The starting design is an 85-residue helical minibinder set against a nuclear transport factor 2 family protein from Chitinophagaceae. The structures and binding effects described here all come from computation, not measurement.

Target sequence: MTTKELAIRLVDLCRNGKIEEAKEELFAQDIVSLEPYEGILPKETKGMDAIRRKAELFISMVENFYGSIISDPVVAGDYFSVAWDTDLQIKGEPRKTNSELCVYKTSAGKIISEQFFY

Starting design: MSRKEKFLDAIDRLEKFFDKHGDDPYARNFLADVIELLIYYLKEEGDEPAAKAASSILEEVRSNPGSDYRRIFRELRIMAEKLPQ

The predicted pose of the binder on its target:
């Protein structure tokens, strides 16, 4: 799959509520995931086992999930990006919309890194 | 929290949401993501019958908006109890 095909497939799966399926289908086993800073979620996560553990940590943090909006992808070379707004309530906090820029690097038909800005 | 506790807690919070608000498409999508992770870890434990049952529930959640969610949450809780502490 080309970078553009990966971007379209990821956005399609995530818009249809198949976020974990998208990771299993499209992420390289040695993927690196980068948060903008160390918090409840780790700044750096390496490999699909750690990605799944980050996802389970996220599900433990969520009080309620109200929806998300994902932009069309912007593709450049081996990279693509989306804007991703999520309306949710974290345990112990008020409901709010969280906005992120998500940047993905591709190689050999897989996503090999993701980086979040917020 | 342990992995088991994280899943049981997420299942409890989702059930409360469905009890208050009914079948909401965004909550259903989040439930589907929780089930996807649960299936993965049941397979990792070697519990193929539980993983198969959870996969059937995932398909039901994705295809049947009028599903009996009280039964679904009861069954998911039984499966999450099979995870290690």
């Amino acid at each position: 799959m080309t970078t553009k095909e990966l971007a379209i497939r990821l956005v399609d799966l995530c818009r249809n509520g198949k976020i974990e399926e998208a990771k299993e289908e499209l992420f390289a086993q040695d993927i690196v995931s980068l948060e903008p800073y160390e918090g409840i979620l780790p700044k750096e996560t390496k490999g699909m086992d750690a990605i799944r553990r980050k996802a389970e940590l996220f599900i433990s943090m969520v009080e309620n999930f109200y929806g998300s909006i994902i932009s069309d992808p912007v593709v450049a070379g081996d990279y693509f990006s989306v804007a991703w707004d999520t309306d949710l309530q974290i345990k112990g906090e008020p409901r709010k919309t969280n906005s992120e820029l998500c940047v993905y690097k591709t190689s050999a038909g897989k996503i090999i890194s993701e980086q979040f800005f917020y | 929290m342990s992995r088991k506790e994280k899943f049981l807690d997420a299942i409890d919070r989702l059930e409360k949401f469905f009890d208050k608000h009914g079948d909401d498409p965004y909550a259903r999508n989040f439930l589907a993501d929780v089930i996807e992770l649960l299936i993965y870890y049941l397979k990792e434990e070697g519990d193929e019958p539980a993983a198969k049952a959870a996969s059937s529930i995932l398909e039901e959640v994705r295809s049947n908006p009028g599903s009996d969610y009280r039964r679904i949450f009861r069954e998911l809780r039984i499966m999450a109890e099979k995870l290690p502490q």

The binder's first two helices lie across a target helix bearing Arg52, Glu56 and Ile59, and extend to the strand around the target's Phe65. The second and third helices also meet the target's stretch from Gly17 to Glu21. This is the initial working design, the best so far, from which each candidate is made and against which it is compared.

## Candidate 1: K6H

The binder's Lys6, in the first helix, rests against the target's Glu56 and Ser60 and forms a salt bridge with Glu56. In a phrase, the prediction for K6H is much worse binding. The variant cannot be placed reliably on the target. Histidine, shorter and mostly uncharged, is probably a poor partner for the glutamate.

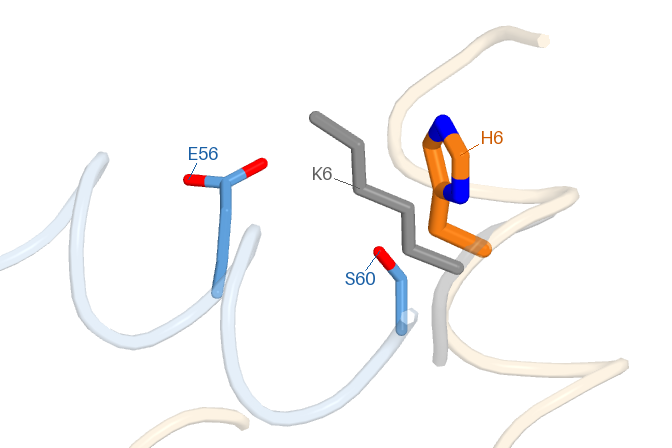
K6H is overlaid on the earlier pose near target Glu56 and Ser60, with the old side chain gray, the new one orange and target residues blue. These views use one predicted model apiece and draw its polar contacts as dashes; some don't hold up in repeat predictions, and the text doesn't count them.

## Candidate 2: R13N and L83I

The binder's Arg13, in the first helix, hydrogen-bonds to the target backbone at Ile59 and Val62 and touches Val62, Glu63 and Lys91. Its Leu83, in a loop, has no lasting target contact. With R13N and L83I, predicted binding falls steeply, and no dependable pose emerges. Asparagine may be too short to reach that backbone, though the mutations are not separated.

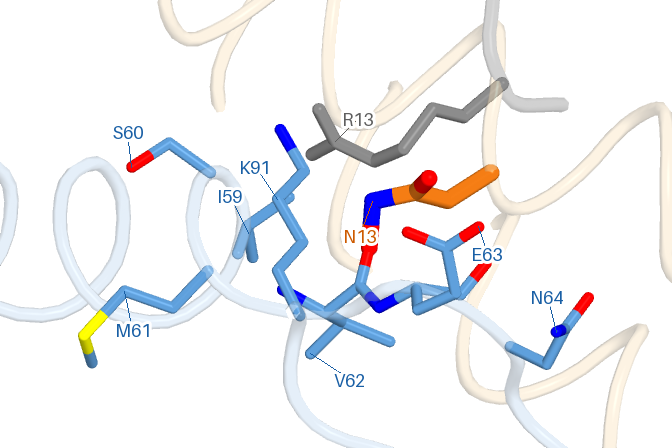
R13N is shown beside target Ile59, Val62, Glu63 and Lys91.

## Candidate 3: L37M

The binder's Leu37, in the second helix, nestles against the target's Glu20, Arg52 and Ala55. The L37M variant is predicted to bind far worse. Its placement is uncertain, and since methionine is also hydrophobic, the site may need leucine's particular branched shape.

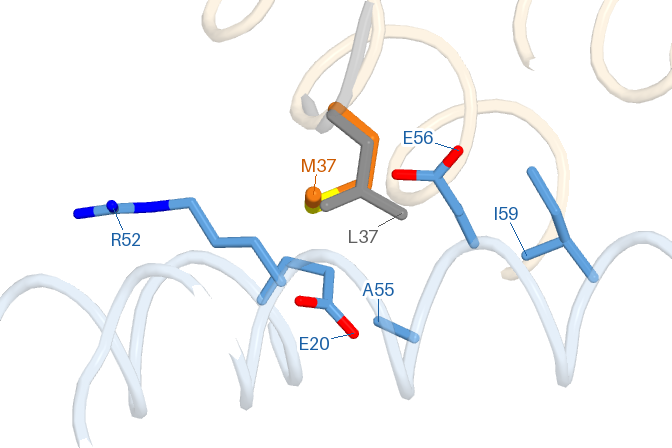
L37M is overlaid on the earlier pose near target Glu20, Arg52 and Ala55.

## Candidate 4: D33S and L37E

The binder's Asp33, in the second helix, hydrogen-bonds to the target backbone at Ile19 and Glu20, a turn away from where Leu37 meets target Ala55. With D33S and L37E, the modelled association is much weaker and lacks a settled geometry. Serine may fall short of the backbone, while glutamate brings charge into a packed site. Either could be responsible.

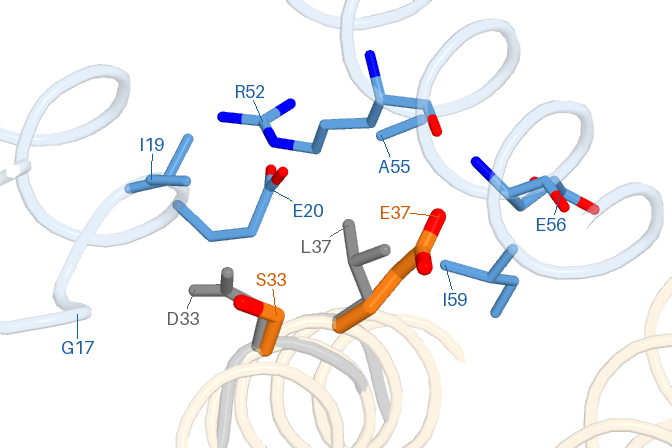
D33S and L37E are overlaid on the earlier pose near target Ile19, Glu20, Arg52 and Ala55.

## Candidate 5: K6M and F17I

K6M removes the charge facing the target's Glu56, and F17I replaces a first-helix ring lying against the target's Asn64 and Tyr66. Predicted affinity is greatly diminished, with no clear binding arrangement. The missing salt bridge, the missing flat surface or both could account for this.

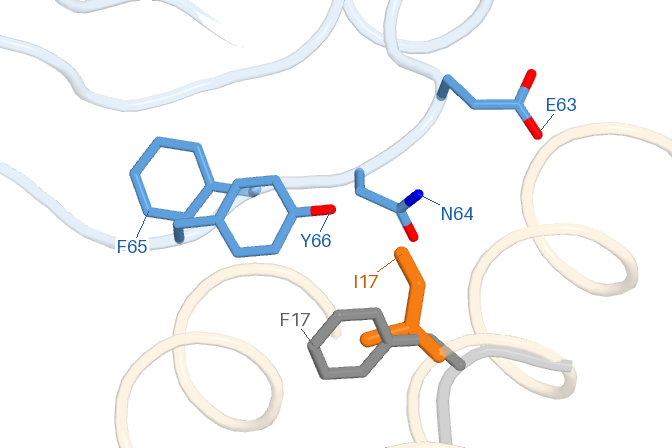
F17I is overlaid on the earlier pose near target Asn64 and Tyr66.

## Candidate 6: R3A and Y40F

The binder's Arg3, in the first helix, forms a salt bridge with target Glu56. Its Tyr40, in the second, leans on and hydrogen-bonds to target Arg52. With R3A and Y40F, the computed grip is far looser and the pose unresolved. Each mutation deletes a polar group, and their costs cannot be told apart.

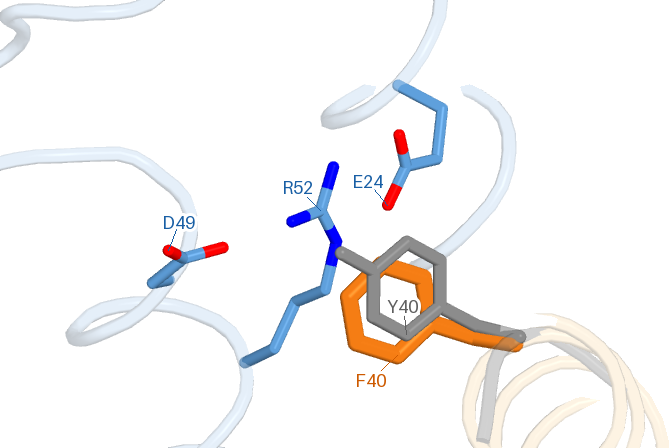
Y40F is overlaid on the earlier pose near target Asp49 and Arg52.

## Candidate 7: K6R and L37V

K6R keeps a positive charge opposite the target's Glu56, while L37V shortens the side chain touching the target's Glu20, Arg52 and Ala55. The predicted verdict is much worse, and no trustworthy complex results. Valine may leave a gap, consistent with a need for leucine's shape, but the bulkier arginine could also contribute.

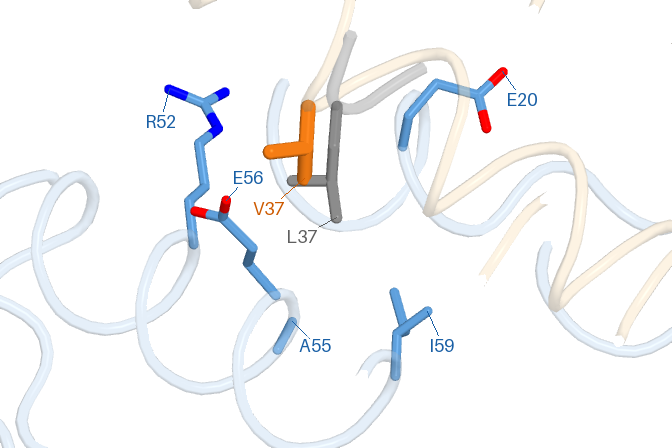
L37V is shown beside target Glu20, Arg52 and Ala55.

## Candidate 8: V34E

The binder's Val34, in the second helix, only grazes the target's Ile59. On making V34E, expected binding drops sharply, and the binder's position becomes doubtful. So light a contact hardly explains the loss. A charge beside the hydrophobic isoleucine may be costly, or may disturb the binder's own packing.

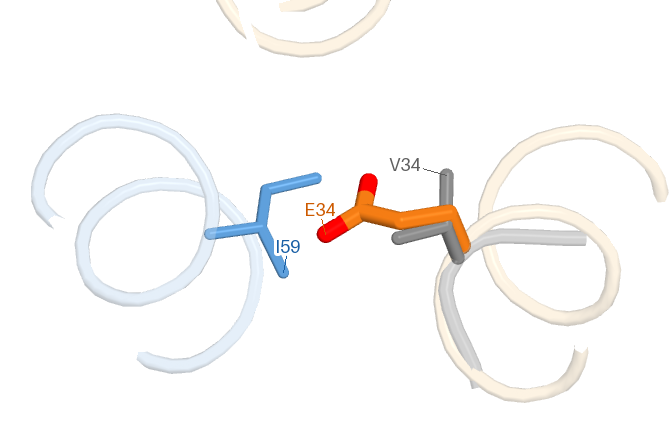
V34E is overlaid on the earlier pose near target Ile59.

## Candidate 9: R13K and L37N

R13K exchanges the group bonding to the target backbone at Ile59 and Val62, and L37N makes the contact with target Ala55 polar. This variant is predicted to bind far worse, without a well-defined pose. Lysine keeps the charge but lacks arginine's broad array of hydrogen-bond donors, and asparagine gives up hydrophobic surface. Both may matter.

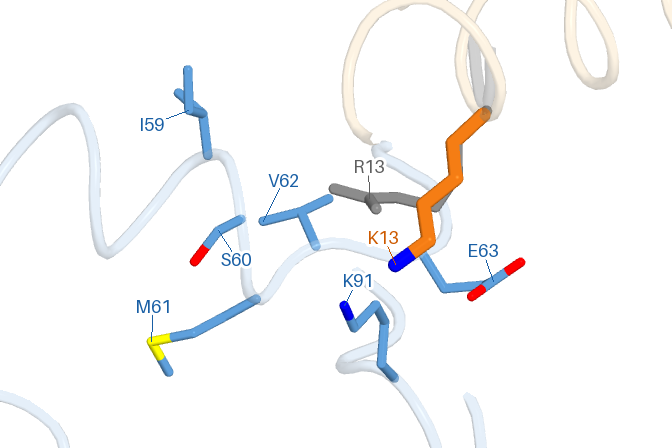
R13K is overlaid on the earlier pose near target Ile59, Val62 and Glu63.

## Candidate 10: F17D

The binder's Phe17 covers the target's Asn64 and Tyr66. In the F17D variant, the modelled interaction is much weaker than in the working design, and no convincing placement appears. A small, charged aspartate presumably cannot replace a broad ring against this strand.

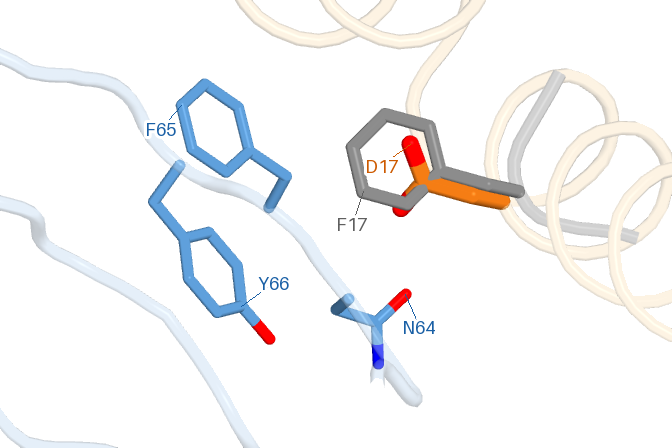
F17D is shown beside target Asn64, Phe65 and Tyr66.

## Candidate 11: Y26P

The binder's Tyr26, at the start of the second helix, lies along the target's Phe65, Tyr66 and Gly67. With Y26P, predicted affinity is greatly improved, and this becomes the working design.

Pro26 still touches target Tyr66 and Gly67 but not Phe65, and the binder's Tyr41 loses its packing against target Glu56. These contacts do not explain the gain. Proline often suits the first turn of a helix, so it may steady the binder or let it sit more comfortably against the strand.

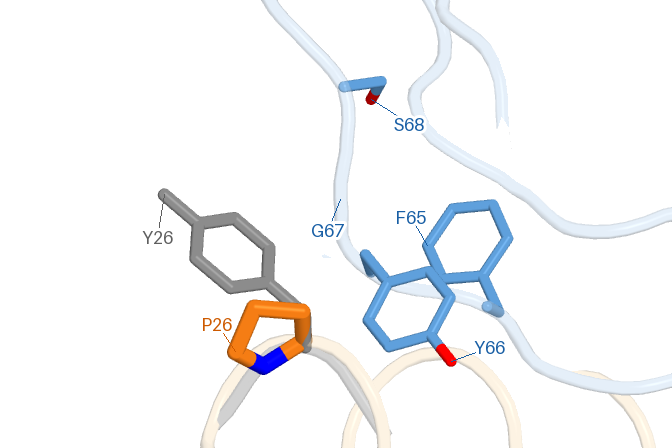
Y26P is shown beside target Phe65, Tyr66 and Gly67.

## Candidate 12: A10L and N29T

The binder's Ala10, in the first helix, just brushes target Ile59, and its Asn29, in the second, sits against target Gly17. With A10L and N29T, the predicted hold is far looser and the pose unreliable. Leucine may crowd the interface, or the beta-branched threonine may fit poorly in the helix.

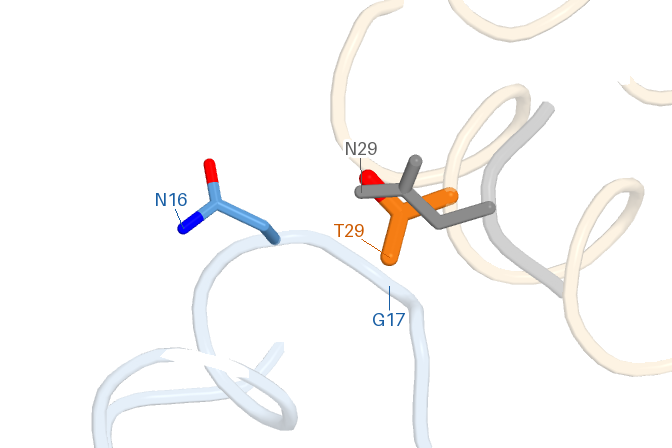
N29T is shown beside target Asn16 and Gly17.

## Candidate 13: R3K and R62F

The binder's Arg3 pairs with target Glu56, while its Arg62, in the third helix, touches target Lys18 and pairs with Glu21. In short, R3K with R62F is predicted to be much worse. Lys3 still touches target Glu56, and Phe62 target Lys18, but neither forms a salt bridge. Contact alone seems a poor substitute for charge pairing, although neither mutation is tested by itself.

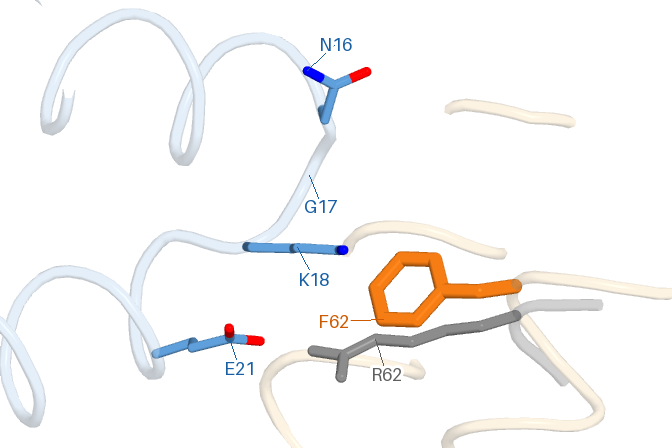
R62F is shown beside target Lys18 and Glu21.

## Candidate 14: R13W

In the working design, Arg13 bonds to the target backbone at Ile59 and Val62 and touches the target's Glu63 and Lys91. With R13W, computed binding plunges, and no stable placement is found. This lone mutation suggests that arginine's reach and hydrogen bonding outweigh the drawback of lying near the positive Lys91.

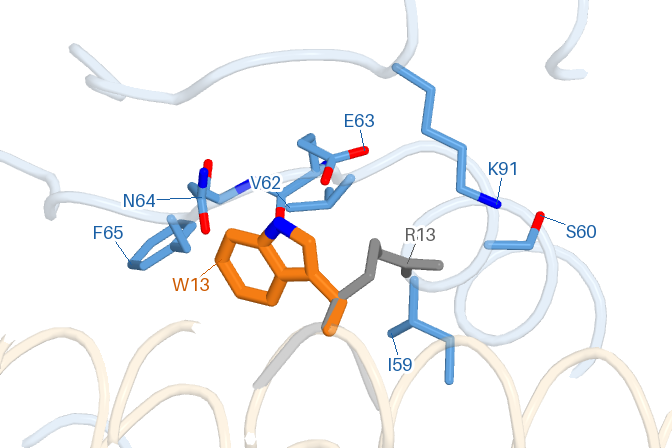
R13W is overlaid on the earlier pose near target Ile59, Val62, Glu63 and Lys91.

## Candidate 15: D33N and E36V

The binder's Asp33 bonds to the target backbone but lies near the like-charged target Glu20. Its Glu36, a turn along, touches that glutamate and approaches target Glu21. The D33N and E36V variant is predicted to bind better, and it becomes the working design, retaining Y26P.

Asn33 keeps the backbone hydrogen bonds to target Ile19 and Glu20 and adds Gly17, whose backbone the binder's Arg62 now also engages. Val36 rests on target Glu20 and Glu21. Relief of repulsion at this acidic patch is a likely reason, helped by asparagine's ability to donate hydrogen bonds. The credit belongs to the pair.

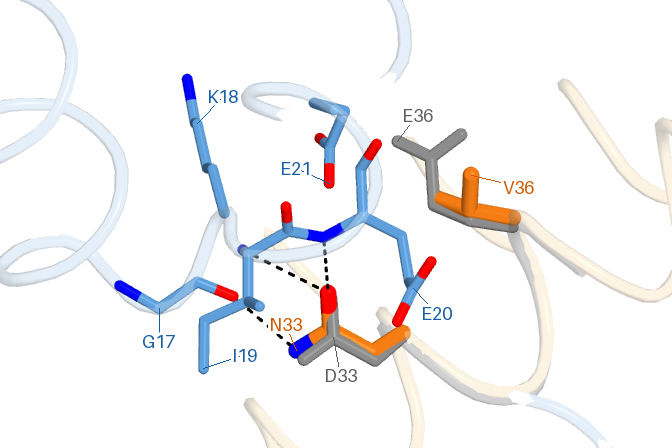
D33N and E36V are shown beside target Gly17, Ile19, Glu20 and Glu21.

## Candidate 16: F17M and N33Q

F17M replaces the ring against target Asn64 and Tyr66, and N33Q lengthens the amide bonded to the target backbone at Gly17, Ile19 and Glu20. The modelled association is much weaker, and the binder shifts. Met17 trades target Tyr66 for Phe65, while Gln33 touches target Ile19 and Glu20 without the backbone bonds. The binder's Arg3 and Lys6 stop packing against target Glu56. New contacts elsewhere evidently do not compensate, suggesting that ring shape, amide reach or both matter.

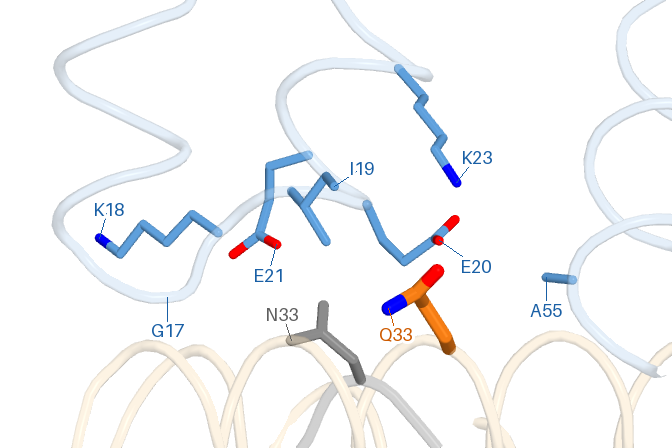
N33Q is shown beside target Gly17, Ile19 and Glu20.

## Candidate 17: R3K and F30L

R3K again alters the partner of target Glu56, and F30L replaces a second-helix ring seated against the target's Ile59, Val62 and Phe65. Predicted affinity is sharply reduced. Both new side chains only skim their former partners, and other contacts loosen, including the binder's Phe17 against target Tyr66. Leucine may underfill the hydrophobic patch, though the lost salt bridge could share the blame.

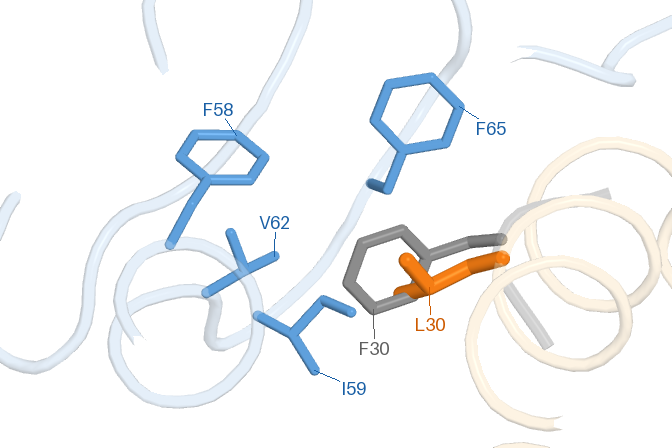
F30L is shown beside target Ile59, Val62 and Phe65.

## Candidate 18: N29S and L37N

The binder's Asn29 touches target Gly17, and its Leu37 now reaches target Ile59 as well as Glu20, Arg52 and Ala55. With N29S and L37N, the expected grip is far looser and the arrangement uncertain. This fits a preference for leucine at position 37, although serine's part is unknown.

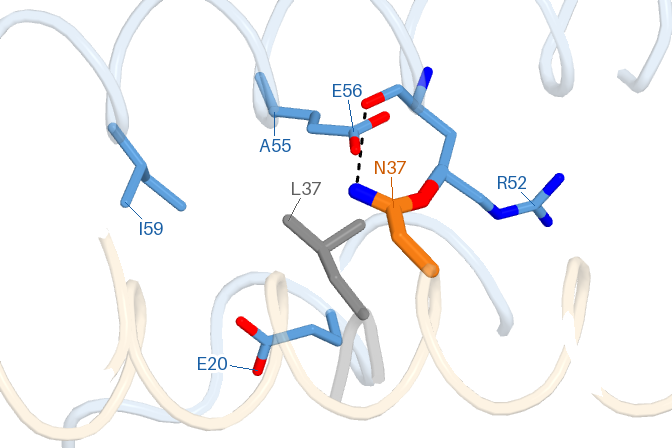
L37N is shown beside target Glu20, Arg52, Ala55 and Ile59.

## Candidate 19: R13E and F30N

R13E reverses the charge of the side chain bonded to the target backbone, and F30N makes the contact with target Ile59, Val62 and Phe65 polar. The prediction, put briefly, is much worse, with no credible pose. Glutamate might attract target Lys91 but cannot donate to backbone carbonyls, and asparagine probably leaves the hydrophobic patch poorly covered.

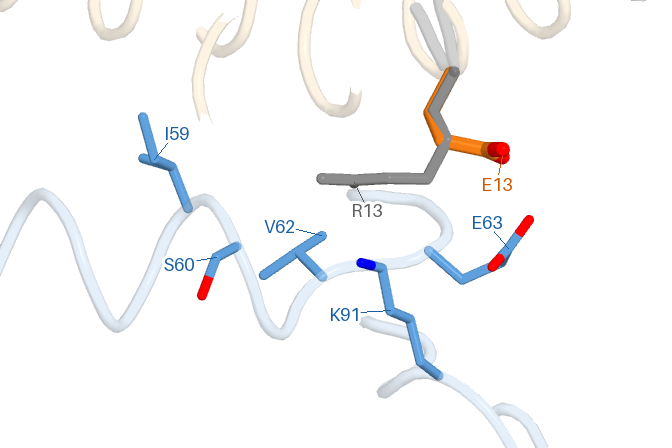
R13E is overlaid on the earlier pose near target Ile59, Val62 and Lys91.

## What the target asks of a binder

The best design is candidate 15, carrying Y26P, D33N and E36V. It is predicted to bind far better than the starting design, with a confidently modelled interface.

Final design: MSRKEKFLDAIDRLEKFFDKHGDDPPARNFLANVIVLLIYYLKEEGDEPAAKAASSILEEVRSNPGSDYRRIFRELRIMAEKLPQ

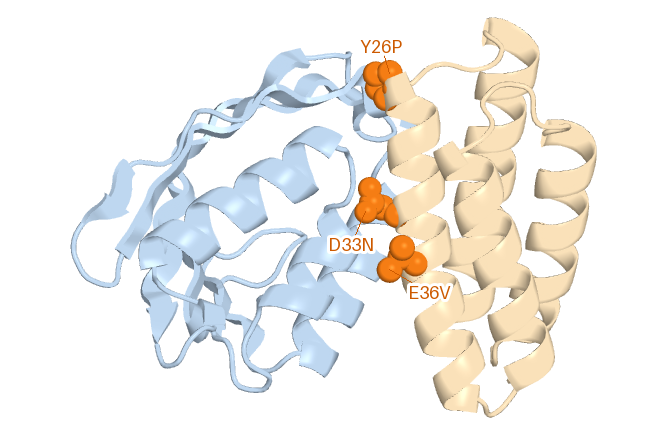
The whole final complex shows the target in pale blue and the binder in pale orange, with side chains that differ from the start as orange spheres.

The predictions favor close hydrophobic cover of the target's Ala55, Ile59, Val62 and Phe65, supplied by the binder's Phe7, Phe30, Val34 and Leu37. Along the target strand, they favor a ring at binder position 17 and proline at 26. The target's backbone is best served by the binder's long Arg13 and short Asn33.

Around the acidic target residues, the predictions favor positive side chains at binder positions 3 and 6 for Glu56 and at 62 for Glu21, with neutral ones at 33 and 36 beside Glu20. The binder's Tyr40 and Tyr41 add hydrogen bonds to target Arg52 and Glu56. Many of these preferences rest on paired mutations or on contacts alone, and so remain tentative.

The changes to avoid, by these predictions, are negative charge beside the target's glutamates or hydrophobic patch, and the loss of backbone hydrogen bonds. Even a similar side chain can be costly, as methionine in place of the binder's Leu37 suggests.